# Shaping a minibinder for a probable molybdenum cofactor guanylyltransferase

The target, a probable molybdenum cofactor guanylyltransferase from an unclassified Oribacterium: MIDYSAIILAGGKSSRMGRKKAELSFSGKTFLEILTDKLEALEISDILLSGYECNDKRLRSVNDIYKNKGPLGGVHACLGEVKYPHALVLAEDAPFIPDEFLKELIKCHSEGQQQITVTVCNGNLQPLVGIYDKSLYEDCEKLLSEERANLMKLIKSTCHEEVSFTGDELLIRGCNTPEEFERMSGSFKII

The starting design, a 63-residue minibinder: QEIRESFPREEYRTGDSDRFIREALAAARRSGFPPLVIVRARFEIDGGRVTLTVRFVPEDELR

Backbone model:
Amino acid sequence: MIDYSAIILAGGKSSRMGRKKAELSFSGKTFLEILTDKLEALEISDILLSGYECNDKRLRSVNDIYKNKGPLGGVHACLGEVKYPHALVLAEDAPFIPDEFLKELIKCHSEGQQQITVTVCNGNLQPLVGIYDKSLYEDCEKLLSEERANLMKLIKSTCHEEVSFTGDELLIRGCNTPEEFERMSGSFKII
Amino acid sequence: QEIRESFPREEYRTGDSDRFIREALAAARRSGFPPLVIVRARFEIDGGRVTLTVRFVPEDELR
């Protein structure tokens, strides 16, 4: 048993796929189903969903307390509801993050003393692939009172660790266009 | 291998910490080290200072 909850961020401005994300699938599963299956395989059973309501009993939807605040608002509301001290945060539009990398993030965070462990890919922070501690709830709330608050500001003002991902960045960044989805389908194979 | 650097918090910004890391990597290459890749970077904020611990490996040791 690991002391981790998960937060799937499903709302906001992230996707430009031309069709609703719920209509996209890979190997007969929606992106949300793929992510949920991954989280269960990591032995994470407390899974919160931000920005979307669904009928999957493995997920519990949490509404933002401070509306229209982007991903920071979703993380804030969910951190108030998670059952465990550490929350793995993922975006719905990036279901193909390698399981081994998620295990690496968890290992790094569990061995360290930081409240945040976050992915870096090609020199760029990936705030929506990271671990945020429940203890950040009040820090998030304080930031939400500021103009232009976001997860990047939370990270830069908090003791944190950055873990590098050296694979194909589409696995971390997610698919933003139908063309990227087709390319990813060709390079990612599940056996 | 790790490098540990400390700098004033007011100098810490998105992108500014990368300058210190780039300078360290450049110095290593001038000294004959093989290309190094950052695998982890830890940022500790204490009062007015930020301490940065960066873990490198040679590129040929990555999977």
């Amino acid at each position: 048993m690991i002391d981790y909850s998960a937060i799937i961020l499903a709302g906001g401005k992230s996707s430009r796929m031309g069709r609703k994300k719920a209509e996209l699938s890979f190997s007969g599963k929606t992106f949300l189903e793929i992510l949920t299956d991954k989280l269960e395989a990591l032995e994470i059973s407390d899974i919160l969903l931000s920005g979307y309501e669904c009928n999957d009993k493995r997920l519990r939807s949490v509404n933002d307390i401070y509306k229209n605040k982007g991903p920071l608002g979703g993380v804030h509301a969910c951190l108030g509801e998670v059952k465990y001290p550490h929350a793995l945060v993922l975006a719905e539009d990036a279901p193909f993050i390698p399981d081994e990398f998620l295990k690496e993030l968890i290992k790094c965070h569990s061995e360290g003393q930081q409240q945040i462990t976050v992915t870096v890919c090609n020199g760029n922070l990936q705030p929506l692939v990271g671990i945020y501690d429940k203890s950040l709830y009040e820090d998030c709330e304080k930031l939400l009172s500021e103009e232009r608050a976001n997860l990047m500001k939370l990270i830069k003002s908090t003791c944190h660790e950055e873990v590098s991902f050296t694979g194909d960045e589409l696995l971390i960044r997610g698919c933003n266009t139908p063309e990227e989805f087709e390319r990813m389908s060709g390079s990612f194979k599940i056996i | 291998q790790e490098i540990r650097e400390s700098f004033p918090r007011e100098e810490y910004r998105t992108g500014d910490s990368d300058r210190f890391i780039r300078e360290a990597l450049a110095a290593a290459r001038r000294s004959g080290f093989p290309p190094l890749v950052i695998v982890r970077a830890r940022f500790e904020i204490d009062g007015g200072r930020v301490t940065l611990t960066v873990r490198f490996v040679p590129e040929d040791e990555l999977r």

The site centres on a target strand running from His160 to Ser164. The binder's second strand lies alongside it, with Val39, Ala41 and Phe43 making backbone hydrogen bonds to the target's Ser164, Glu162 and His160. Nearby, binder Tyr12 rests against Lys156, near the end of a target helix. All structures and binding effects described here are inferred by computation; none has been observed experimentally.

## 1. Arg42→Met

Replacing binder Arg42 with methionine gives a predicted loss against the starting design. The arginine, on the pairing strand, lies against the target's Gln114 and Glu161, whereas the methionine design cannot be placed reliably. Methionine keeps the length but drops the positive charge, which probably suits this polar, acidic spot.

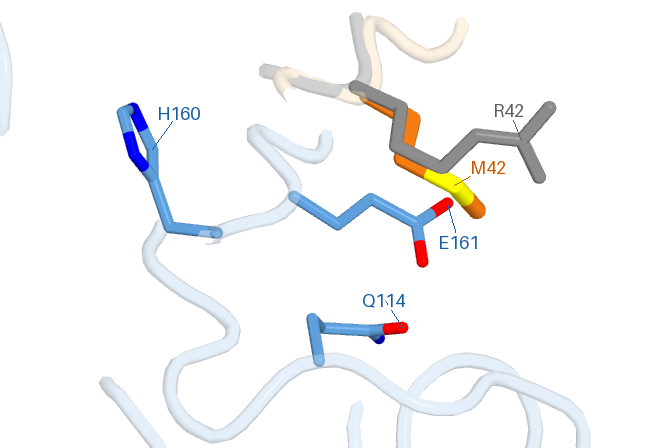
Arg42→Met beside target Gln114, His160 and Glu161, with the old side chain gray, the new one orange and target residues blue. Each close-up shows one of several predicted models, with close polar atoms joined by dashes; the description keeps to bonds found in a majority of the models.

## 2. Leu62→Ile

With Leu62→Ile, predicted affinity stays about level. This loop residue near the binder's C-terminus only grazes the target's Thr166 as leucine and settles against it as isoleucine. The closer fit brings no evident benefit, and leucine stays.

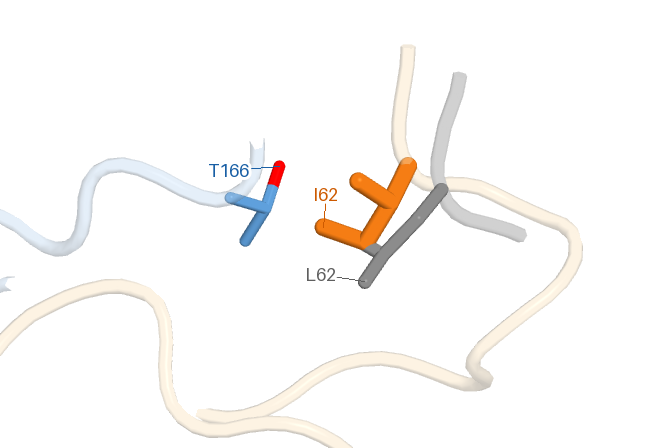
Leu62→Ile next to target Thr166.

## 3. Ile45→Asp

The Ile45→Asp design is expected to be a weaker binder than the running best. Ile45, toward the end of the pairing strand, sits against the target's Ser157 and Thr158. With aspartate, no dependable binding arrangement emerges. A short, charged side chain may be a poor substitute for isoleucine's nonpolar surface.

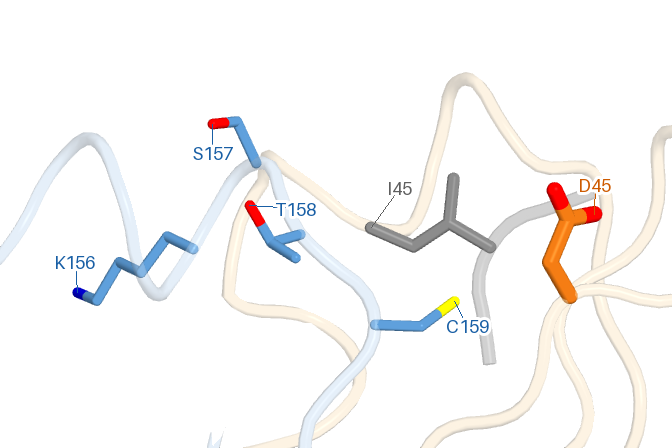
Ile45→Asp with target residues Lys156 to Cys159.

## 4. Ile45→Ala

Predicted affinity falls sharply with Ile45→Ala, and the binder's position is again uncertain. Alanine's lone methyl group probably cannot reach across Ser157 and Thr158 as isoleucine does. Since it fares worse than aspartate, being nonpolar is apparently not enough.

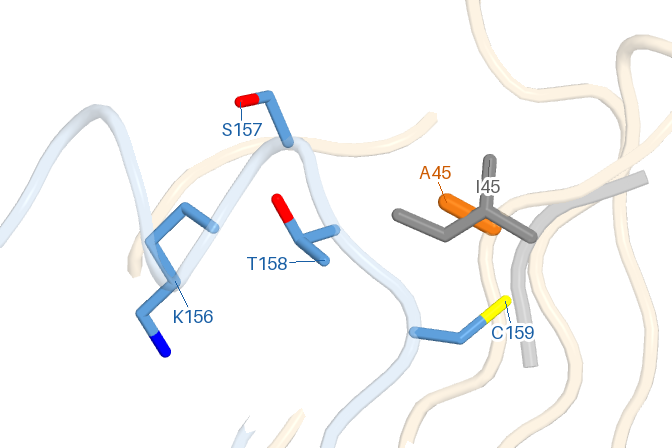
Ile45→Ala, laid onto the earlier design's pose, near target Lys156 to Cys159.

## 5. Ile45→Met

Ile45→Met brings no clear predicted change. Methionine keeps the contact with the target's Thr158 and trades Ser157 for Cys159. Elsewhere, binder Arg40 comes to lie against Val163, and Leu62 against Thr166. A long, flexible side chain seems able to find a comparable fit, but isoleucine remains in the running best.

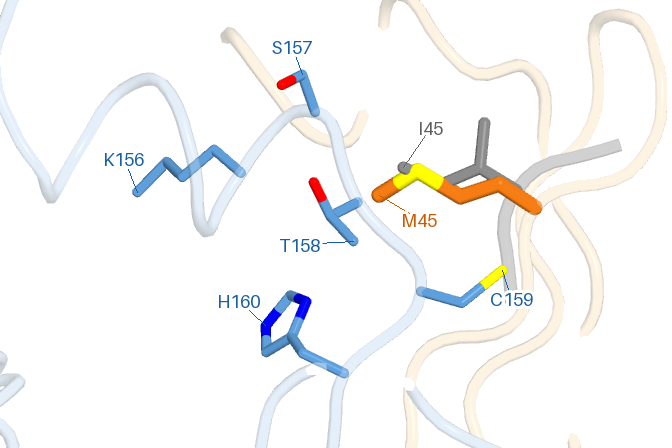
Ile45→Met alongside target Lys156 to His160.

## 6. Arg40→Tyr

Arg40→Tyr produces a large predicted loss. From the pairing strand, binder Arg40 leans on the target's Cys108 and forms a salt bridge with Glu161. Tyrosine is neutral and rigid, so it cannot supply that charge pairing, and its ring may fit poorly. The variant has no well-defined placement to confirm either explanation.

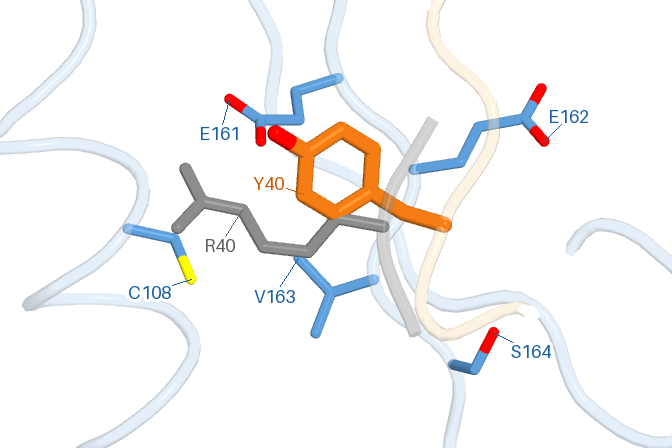
Arg40→Tyr, overlaid on the earlier design's pose, with target Cys108 and Glu161 to Ser164.

## 7. Ile45→Leu

With Ile45→Leu, the design is expected to be a much weaker binder. Isoleucine's contacts with the target's Ser157 and Thr158 give way to an unresolved binding arrangement. The two side chains are equal in size, so shape may be responsible: leucine branches one carbon farther from the backbone, and it lacks the flexibility that perhaps lets methionine adapt.

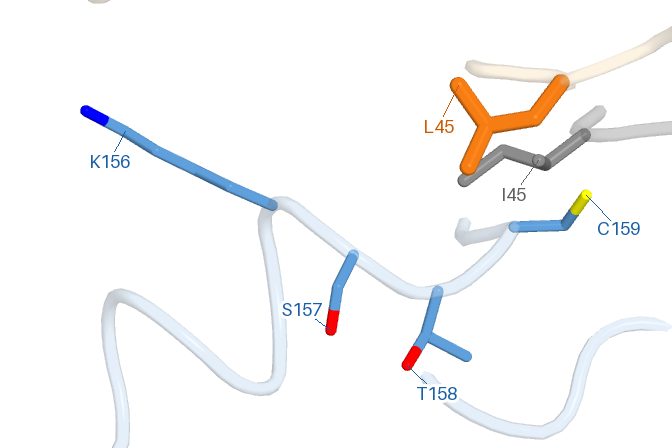
Ile45→Leu near target Lys156, Ser157, Thr158 and Cys159.

## 8. Ser17→Asn

Ser17→Asn yields a predicted gain and becomes the running best. In the binder's second helix, serine makes no lasting contact with the target, while the longer asparagine just brushes Lys156. Binder Arg40 also picks up contact with Val163. The added reach of a polar amide may help, although such light contact explains the gain only partly.

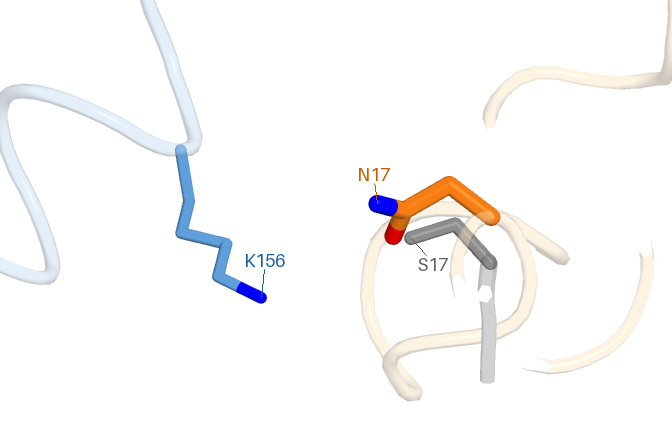
Ser17→Asn beside target Lys156.

## 9. Ile45→Leu with Asn17 in place

Made on the new running best, Ile45→Leu again lowers predicted affinity steeply. Isoleucine lies on the target's Ser157 and Thr158, but the leucine design finds no trustworthy placement. The repeat supports the inference that side-chain shape matters here, with either serine or asparagine at binder position 17.

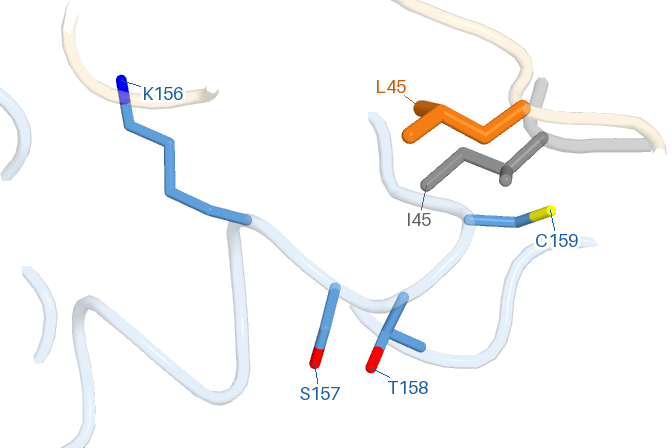
Ile45→Leu, laid onto the earlier design's pose, with target Lys156 to Cys159.

## 10. Ile38→Pro

Predicted affinity rises substantially with Ile38→Pro, and this design takes over as the running best, carrying Asn17 with it. Position 38, on the pairing strand, keeps its backbone hydrogen bond to the target's Ser164. Proline has no backbone NH, but its carbonyl can still accept such a bond.

The new contacts appear elsewhere. The side chain of binder Tyr12 hydrogen-bonds to the backbone of Lys156, Asn17 bonds to His160, and Arg42 forms a salt bridge with Glu161. Proline's ring restricts the backbone, so it plausibly holds the strand in a shape that seats the whole binder better.

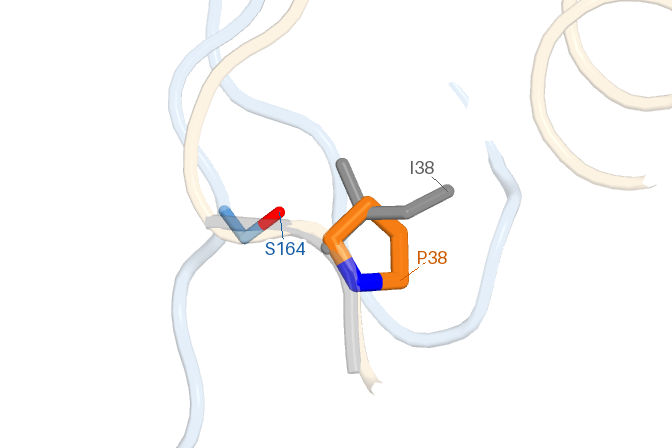
Ile38→Pro next to target Ser164.

## 11. Phe43→Val

The Phe43→Val design is expected to be a weaker binder than the running best. Both residues pair their backbone with the target's His160 and touch that residue, but only phenylalanine also covers Glu162. Binder Tyr12 shifts toward His160 and Glu162, and both it and Gly15 lose their hydrogen bonds to Lys156. The large ring may therefore both cover the target strand and keep neighbouring binder residues in position.

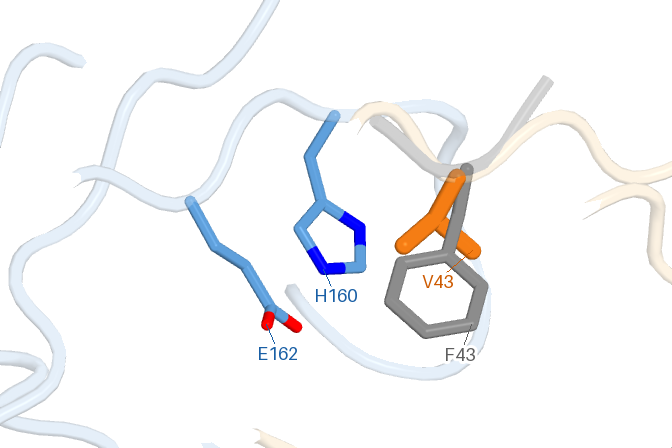
Phe43→Val with target His160 and Glu162.

## 12. Val39→Asp

A predicted loss follows from Val39→Asp. The backbone pairing with the target's Ser164 survives, but farther along the strand, binder Ile45 loses a contact that it makes with Cys159 in the running best. Valine favors strand geometry much more than aspartate does, so the replacement may unsettle the strand even with the local hydrogen bonding intact.

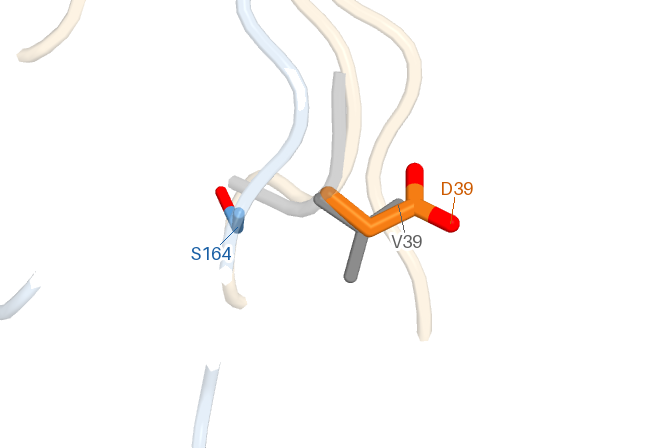
Val39→Asp beside target Ser164.

## 13. Thr14→Ala

Thr14→Ala causes a steep fall in predicted affinity. Neither residue, in the binder's first helix, keeps steady contact with the target, so the effect is presumably indirect. Binder Tyr12 exchanges its bond to the Lys156 backbone for one to His160, Asn17 loses its own bond to His160, and Ile45 leaves Cys159. Threonine may help organize the stretch between Tyr12 and Asn17.

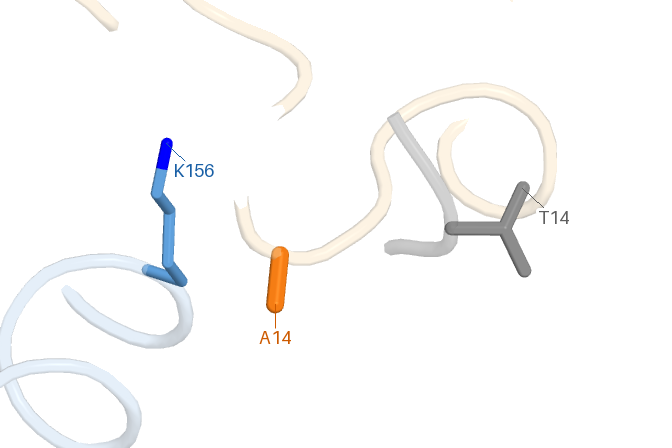
Thr14→Ala near target Lys156, with the old binder laid onto the new pose.

## 14. Phe20→Tyr

With Phe20→Tyr, a much weaker binder is expected. Phenylalanine, in the binder's second helix, only skims the target's Lys156, and tyrosine makes no consistent contact. Binder Tyr12 loses its bond to the Lys156 backbone, Gly15 loses its bond to the same residue, and Ile45 slips off Cys159. The added hydroxyl may crowd the packing that arranges the binder around this lysine.

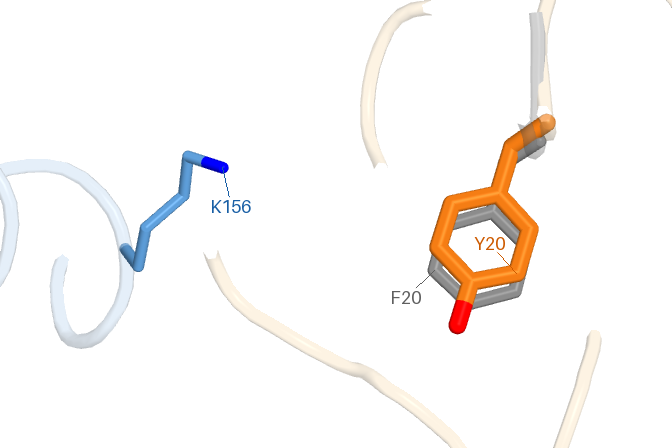
Phe20→Tyr beside target Lys156.

## 15. Tyr12→Asp

Tyr12→Asp leads to a large predicted loss. From the binder's first helix, tyrosine lies against the target's Lys156 and hydrogen-bonds to it through both backbone and side chain. Aspartate holds no stable contact, despite a charge that could attract lysine. Binder Thr14 moves against Lys156, but Gly15 and Asn17 lose their bonds to it, and Asn17 also releases His160. Tyrosine's reach and broad ring seem to matter more here than opposite charge.

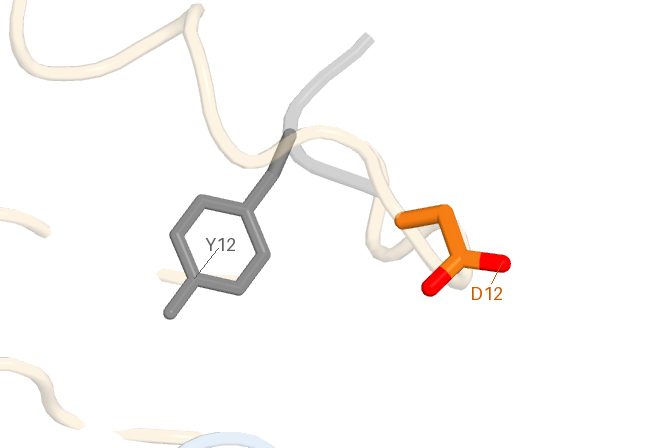
Tyr12→Asp, with the old binder laid onto the new pose and no target residue close enough to be drawn.

## The final design

The best design overall comes from design 10 and combines Ser17→Asn with Ile38→Pro. It is expected to be a much stronger binder than the starting design, and its interface is modelled with confidence.

Its sequence: QEIRESFPREEYRTGDNDRFIREALAAARRSGFPPLVPVRARFEIDGGRVTLTVRFVPEDELR

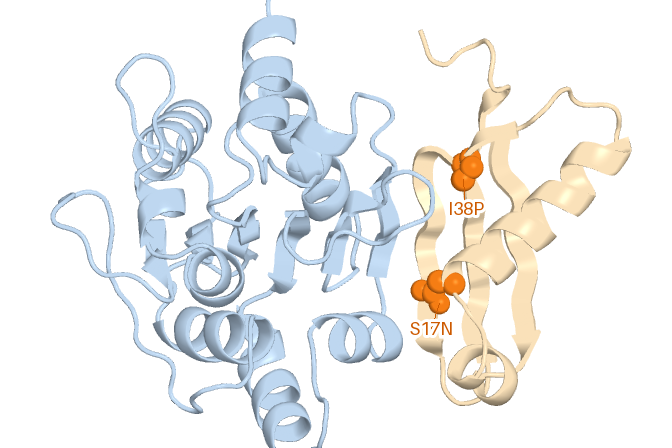
The whole final complex, with the target pale blue, the binder pale orange and the side chains that differ from the start as orange spheres.

## What this target wants from a binder

The predictions favor a well-shaped binder strand paired with the target's His160 to Ser164 through positions 39, 41 and 43. Proline suits position 38, and strand-friendly valine suits 39. Arginines at 40 and 42 both form salt bridges with the target's Glu161, with Arg40 also reaching Glu104 and lying against Cys108 and Val163. Position 43 prefers a large ring over His160 and Glu162. Position 45 needs a nonpolar side chain that fits the surface from Ser157 to Cys159, either isoleucine or methionine.

A second anchor surrounds the target's Lys156, which is held by binder Tyr12, the Gly15 backbone and Asn17. The asparagine also hydrogen-bonds to His160 and Glu162. Binder Thr14 and Phe20 appear to support this arrangement despite touching the target little or not at all.

The predictions argue against neutral replacements like those tried for the two arginines, aspartate at 12, 39 or 45, and smaller side chains at 14, 43 or 45. Even replacements that look conservative, such as leucine at 45 or tyrosine at 20, carry large predicted losses.